Researcher: The target is RNA polymerase subunit sigma-24 from Pseudonocardiaceae, or a domain of it: MKDKDAAFVEFVRAKHRHVRRTAFLLCGDWHLAEDLAQATLLKLYRSWSRAQRADSVDAYWRKVLVRTVIDHRRPMKRGEKPVAELPDLPDVEVEPGHGVDVQRALATLPPGQRAAVVLRYWEDQSVTQTAKLLKCSEGTVKSQCARGLAALRRELEGVPAKGGVA

The starting minibinder has 83 residues: SKEKKKRRKEFKKDLKDILKLYKRFGDDPEIVKILTMMLKRLLPEKDISIEEAEEVFKELEEEFGDSAKEFKEEFKEFWKKIN

Computed backbone of the complex, before any changes:
Amino acid sequence: MKDKDAAFVEFVRAKHRHVRRTAFLLCGDWHLAEDLAQATLLKLYRSWSRAQRADSVDAYWRKVLVRTVIDHRRPMKRGEKPVAELPDLPDVEVEPGHGVDVQRALATLPPGQRAAVVLRYWEDQSVTQTAKLLKCSEGTVKSQCARGLAALRRELEGVPAKGGVA
Amino acid sequence: SKEKKKRRKEFKKDLKDILKLYKRFGDDPEIVKILTMMLKRLLPEKDISIEEAEEVFKELEEEFGDSAKEFKEEFKEFWKKIN
Repeated sequence: MKDKDAAFVEFVRAKHRHVRRTAFLLCGDWHLAEDLAQATLLKLYRSWSRAQRADSVDAYWRKVLVRTVIDHRRPMKRGEKPVAELPDLPDVEVEPGHGVDVQRALATLPPGQRAAVVLRYWEDQSVTQTAKLLKCSEGTVKSQCARGLAALRRELEGVPAKGGVA
Repeated sequence: SKEKKKRRKEFKKDLKDILKLYKRFGDDPEIVKILTMMLKRLLPEKDISIEEAEEVFKELEEEFGDSAKEFKEEFKEFWKKIN
């Protein structure tokens, strides 16, 4: 152990941007992602002794983040929703290096498909690790990934939606 | 109301955690920015106005002294910039 607060601050210095980026990929909304990332960091602080005893702090923060995202998506007991009407001054950061088209396409996926794809291919989690994070079967992970990738491919290839002709 | 009083108590508890970190690590601008953003999230989450937040900061000045005053001013300046 050692100094819990110092260890937590070291984690924040090293990982806060990754936590925020992963939150964005999982939820598709930059304002919501900021909120979920900060909620995750506060939860980690409160459970930091447990996080330090875990096999991997890296695995632990992903677990906390995924739970935070899932809990936000449930029908809420008392809703607060980060709402887009709040003024947005981008003094946080802009994350270069991700295609805007990929991020937009991920946002169109159903939450389960998006989570599976993001964890498998952006976070390099195995099927088994992803199943544990999402609390579902490995078969569900495989099927959600297959559906998610197919939908993502269609969005990125620019196939226009077959709209009814007025 | 009873619900509002509960949310205020929960906000105060979260703010104390933030102030503990600020008191010790507040000389690092990146940490101050993170703590400020954590506080920004807490206001709408707990349905706390900026005025109520100032009242809670004042209550915590007895425990945290100048750290509470300094972080309160840091947050107020940040809040003005985004609103």

Where do they meet?

Modeller: On a mostly helical face of the target. Binder L21, F25, I31, I34, M38 and L42, from helices 1 and 2, cover a hydrophobic patch that includes target F8, V9, V12, L41, L42 and Y45. Around it, binder D14, R24, D28 and R41 form salt bridges with target R46, D3, R13 and D35, respectively. All structures and outcomes here are computed predictions, not measurements. Each trial is compared with the parent, the best design so far.

Researcher: Do I34L, R41Y and P44K undermine what the starting design does well?

Modeller: No, they are predicted to build on it, and all carry forward. In helix 2, Y41 gives up arginine's salt bridge to target D35 but lies against target Q38, A39 and L42. K44 takes over that bridge, replacing a proline that only grazes the target. L34 keeps target V12 and loses H16. The new ring and relocated charge may explain the gain, though no substitution is isolated.

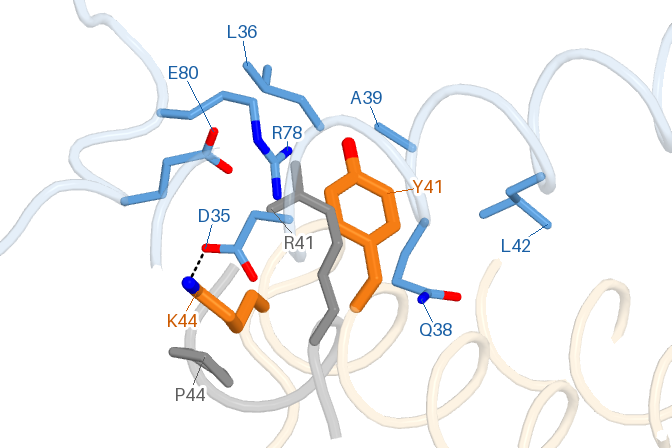
R41Y and P44K near target D35, Q38, A39 and L42, with old side chains gray, new ones orange and target residues blue. Only one of the repeated predictions is pictured each time, with dashes for its possible hydrogen bonds; a bond that most other predictions lack is treated as absent in the text.

Researcher: Would the binder bind better or worse after F25L, E30L, K44H and E45D?

Modeller: Far worse, by prediction, with no reliable bound arrangement. In the parent, F25 covers target D5, A6 and V9, while E30, K44 and E45 pair with target R17, D35 and R46. Losing the ring while disturbing those pairs probably costs too much.

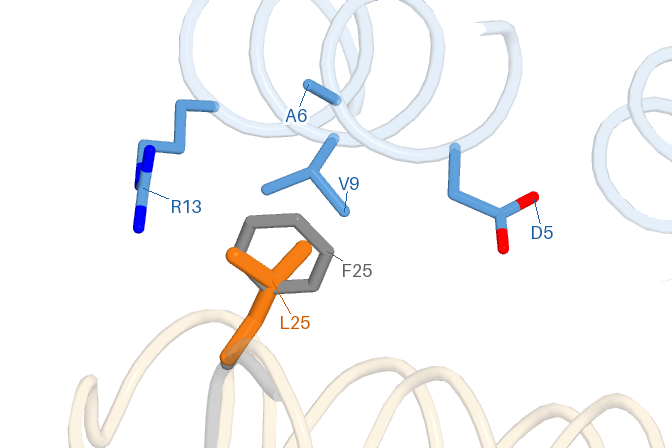
F25L overlaid on the parent's pose, near target D5, A6 and V9.

Researcher: Would you expect D17G and K33E to help the binder engage the target?

Modeller: Yes, the predicted gain is large, and both are kept. Their own contacts don't explain it: G17 in helix 1 only brushes target Y45, where aspartate rested, and position 33 has no lasting contact either way. Elsewhere, binder E30 gains a hydrogen bond to target H16 and binder M38 reaches target L41, while the K44 bridge lapses.

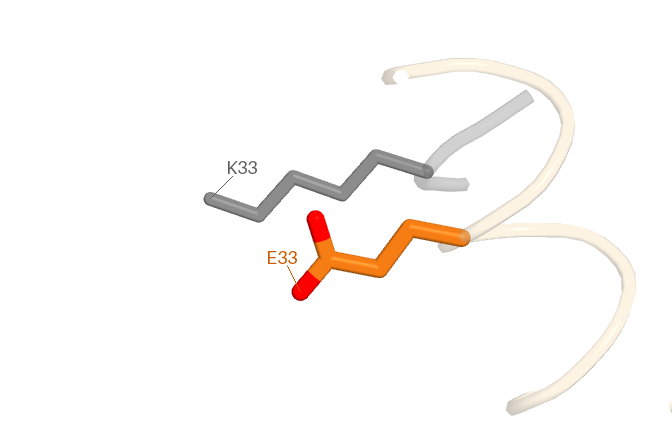
K33E, with no target residue close enough to draw.

Researcher: Do I31R, M38L and E45Y undermine the parent's strengths?

Modeller: Yes, severely in the prediction, which cannot place the binder with confidence. The parent's I31 touches target V9, its M38 meets target L41 and L42, and its E45 pairs with target R46. Arginine's charge in the hydrophobic patch is one plausible cause.

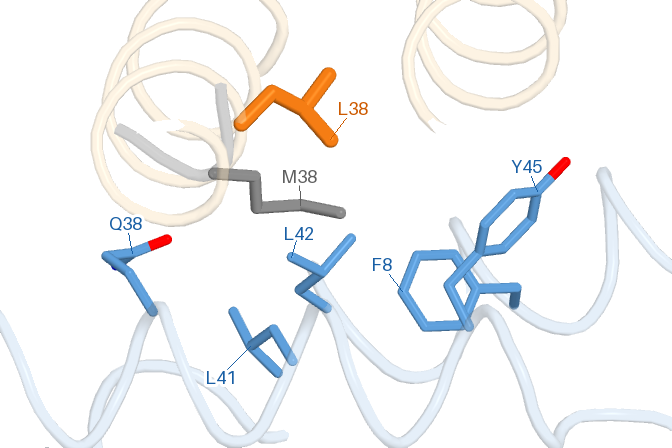
M38L overlaid on the parent's pose, near target F8, L41 and L42.

Researcher: Is binding better or worse after L34V, E45S, I50L and I82V?

Modeller: Better, as modelled, and this becomes the parent. Binder V34 touches both target V12 and H16, where leucine reached only H16, so the compact branched side chain may fit more neatly. S45 drops the bridge to target R46, and positions 50 and 82, in helices 3 and 4, make no persistent contact. Binder K20 also gains a bridge to target D5, while binder K40 loses one to D35.

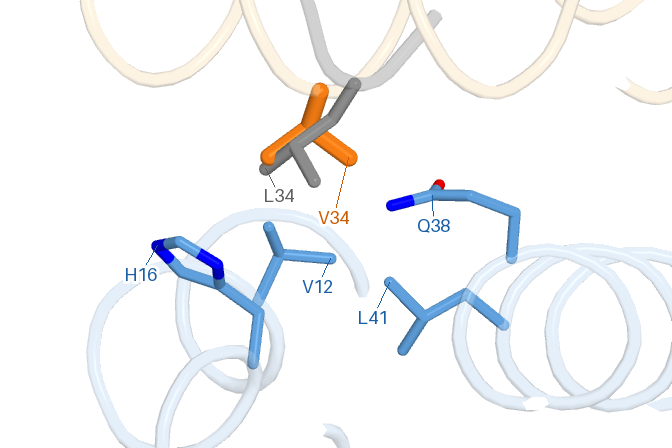
L34V beside target V12, H16, Q38 and L41.

Researcher: Should L21F, F25L, I31F and L42M help engagement?

Modeller: No, they are expected to hinder it greatly, leaving no dependable pose. The parent's L21 lies against target D5, F8 and Y45, and its I31 against V9, V12 and R13. Every replacement is still hydrophobic, which suggests that this patch also selects for shape.

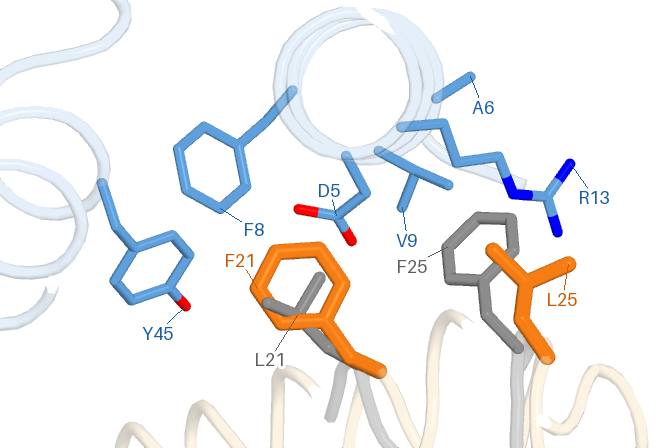
L21F and F25L near target D5, F8, V9 and Y45.

Researcher: Do E30Y and M38Y undermine what the parent does well?

Modeller: Yes, the computed loss is large. Binder Y30 keeps the hydrogen bond to target H16 but cannot replace glutamate's salt bridge to R17. Binder Y38 retains target L41 and L42 but trades F8 for Q38. The missing charge, the rigid ring replacing flexible methionine, or both could be responsible.

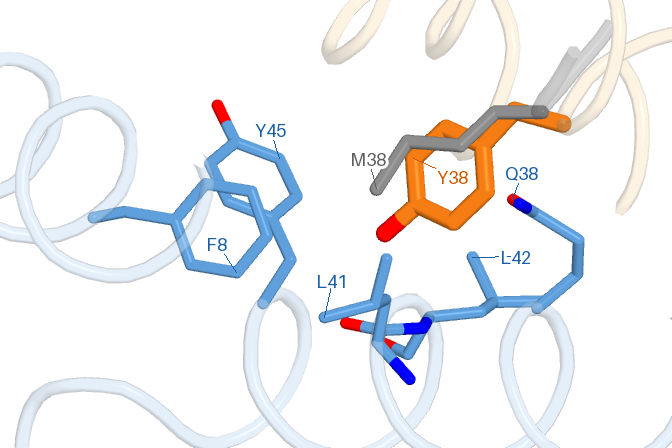
M38Y among target F8, Q38, L41 and L42.

Researcher: Would it bind better or worse with M37H, L42Q and K46E?

Modeller: Worse, the prediction says. Binder H37 still touches target E34 and Q38, binder Q42 still meets target L42, and E46 removes a positive charge near target R46. That relief may be outweighed by putting a polar amide against a leucine.

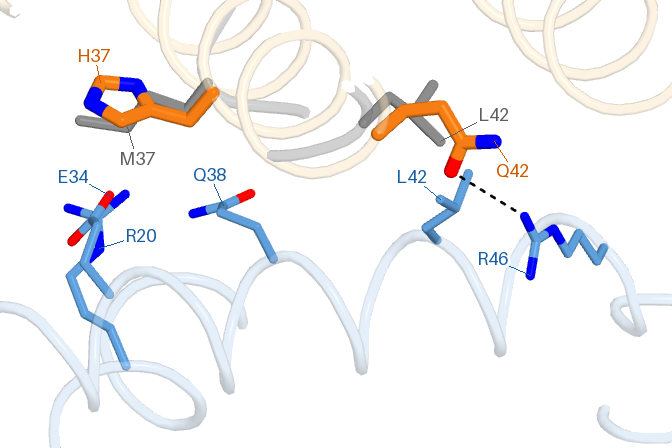
M37H and L42Q near target E34, Q38, L42 and R46.

Researcher: Would you expect L21Q and F25Y to help?

Modeller: No, predicted engagement falls sharply, and no trustworthy placement emerges. These helix 1 positions normally cover target D5, A6, F8, V9 and Y45. Both substitutions add polar groups, which are probably costly to bury there.

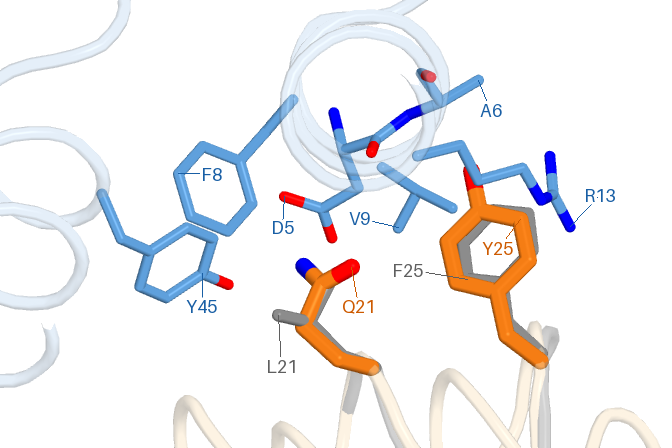
L21Q and F25Y overlaid on the parent's pose, near target F8, V9 and Y45.

Researcher: Do D28S, I31G, M37E and M38F undermine the parent?

Modeller: Yes, heavily, and the modelled binder has no clear position. Serine cannot keep the loop's salt bridge to target R13, and glycine removes the side chain covering target V9 and V12. Binder E37 would also bring an acid toward target E34, and F38 may crowd target F8. Any of these could contribute.

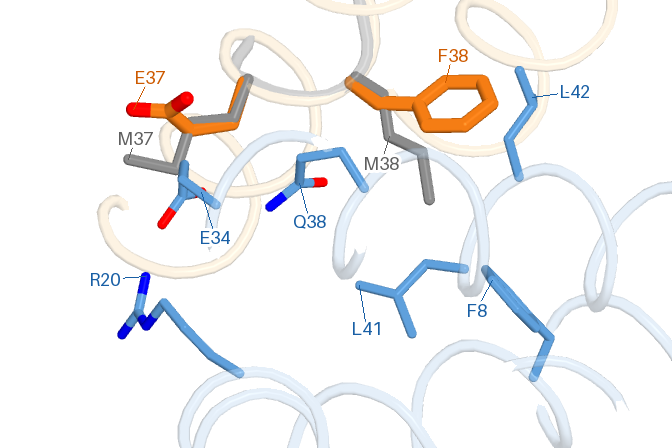
M37E and M38F overlaid on the parent's pose, near target F8, E34, Q38 and L41.

Researcher: Better or worse after K20R, Y41W, L42F and K44L?

Modeller: Predicted binding is much worse. Binder R20 keeps the bridge to target D5 and adds a hydrogen bond to Y45, and binder F42 still meets target L42. However, W41 loses tyrosine's contacts with target Q38 and L42, and L44 abandons target D35. Those helix 2 losses seem to dominate.

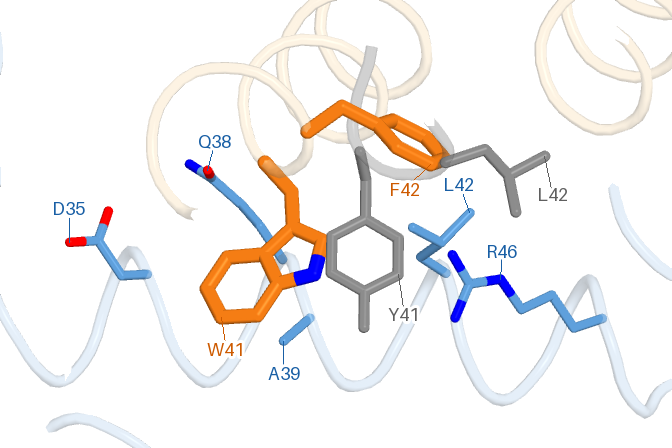
Y41W and L42F near target D35, Q38, A39 and L42.

Researcher: Should D28N, E30P and K46L help the binder engage?

Modeller: No, a steep decline is predicted. None of the new residues holds a target contact. Binder position 28 loses target R13, and position 30 loses H16 and R17, so this basic edge is left without those acids. Easing repulsion near target R46 apparently cannot compensate.

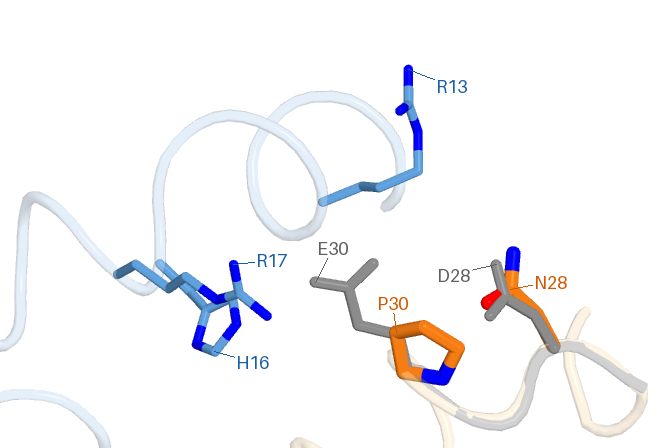
D28N and E30P near target R13, H16 and R17.

Researcher: Do M37Y and L42W undermine the existing fit?

Modeller: Yes, computed binding is weaker. Binder Y37 keeps target E34 and Q38, and binder W42 keeps target L42. Yet binder K20 loses target D5 and binder Y41 loses target Q38, suggesting that the bulkier rings shift the wider interface.

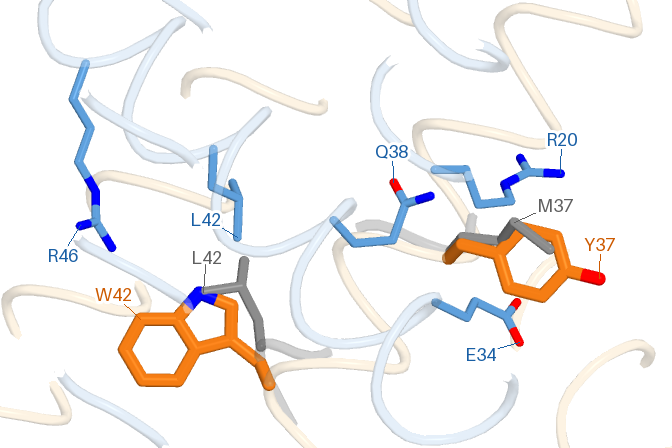
M37Y and L42W near target E34, Q38 and L42.

Researcher: Would binding be better or worse after K20F, E30W, M37L and M38F?

Modeller: Far worse in the prediction, with no convincing complex. Aromatics replace the charges that pair with target D5 and R17, and both methionines give way to less adaptable shapes. Lost pairing and poorer fit are both plausible.

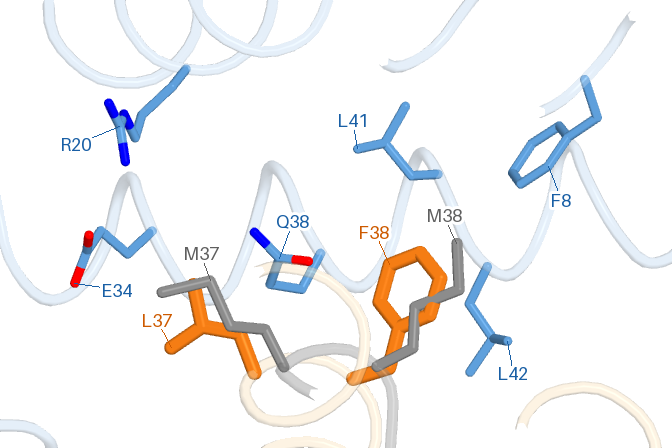
M37L and M38F near target F8, E34, Q38 and L41.

Researcher: Would you expect R24N, D28V and E30R to help?

Modeller: No, they are predicted to hinder binding badly, and the pose becomes uncertain. The parent uses these positions to pair with target D3, R13 and R17. Two charges vanish and the third reverses, probably repelling target R17.

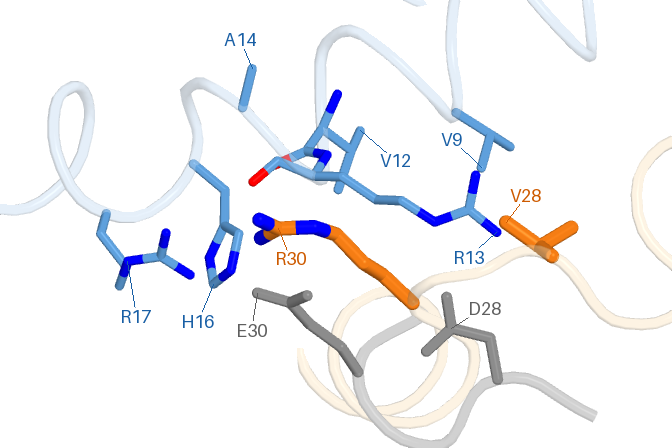
D28V and E30R overlaid on the parent's pose, near target R13, H16 and R17.

Researcher: Do K20H, L21Q and I31Q undermine the parent's hold?

Modeller: Yes, the expected loss is large, with no well-defined binding mode. Histidine is a poor stand-in for lysine's charge beside target D5, and the glutamines would put amides against target F8, V9 and V12, which likely prefer hydrocarbon.

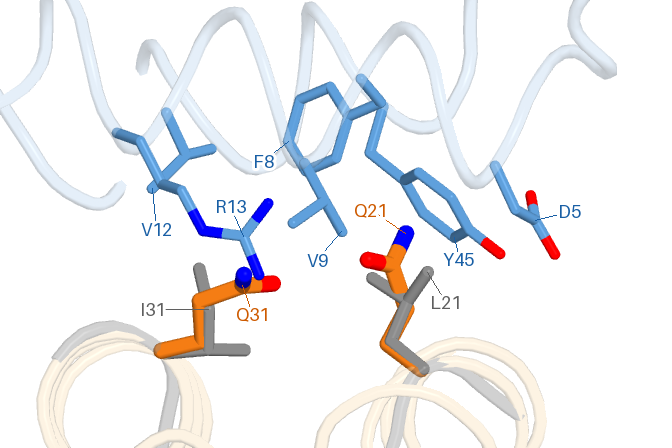
L21Q and I31Q overlaid on the parent's pose, near target F8, V9, V12 and Y45.

Researcher: Which design is best overall?

Modeller: The one carrying D17G, K33E, I34V, R41Y, P44K, E45S, I50L and I82V. It has a confidently modelled interface and is predicted to bind far better than the start: SKEKKKRRKEFKKDLKGILKLYKRFGDDPEIVEVLTMMLKYLLKSKDISLEEAEEVFKELEEEFGDSAKEFKEEFKEFWKKVN

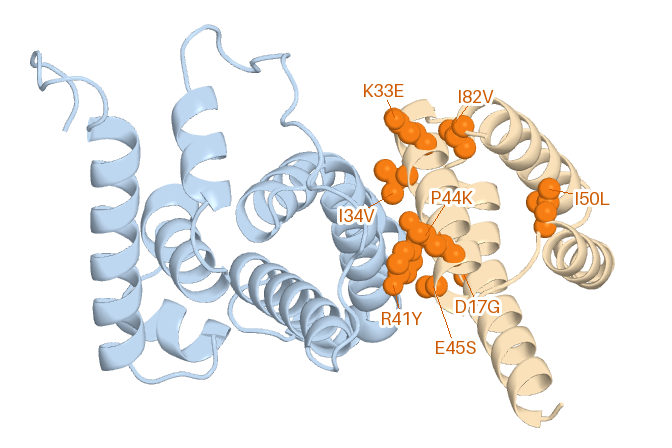
The final complex, with the target pale blue, the binder pale orange and side chains that differ from the start as orange spheres.

Researcher: What does this target want from a binder?

Modeller: The predictions favor a closely fitted hydrophobic center: binder L21 and F25 over target F8, V9 and Y45, branched I31 and V34 by target V12, flexible M37 and M38, and binder Y41 and L42 against target L42. Around that, they favor complementary charges, with binder acids at 14, 28 and 30 facing target R46, R13 and R17, and binder bases at 20, 24 and 44 facing target D5, D3 and D35.

Because the substitutions come in groups, single-position preferences remain inferences. The predictions argue against polar groups at binder 21, 25, 31 and 42, aromatic bulk at 37, 38 and 42, and removing or reversing the charges at 28 and 30.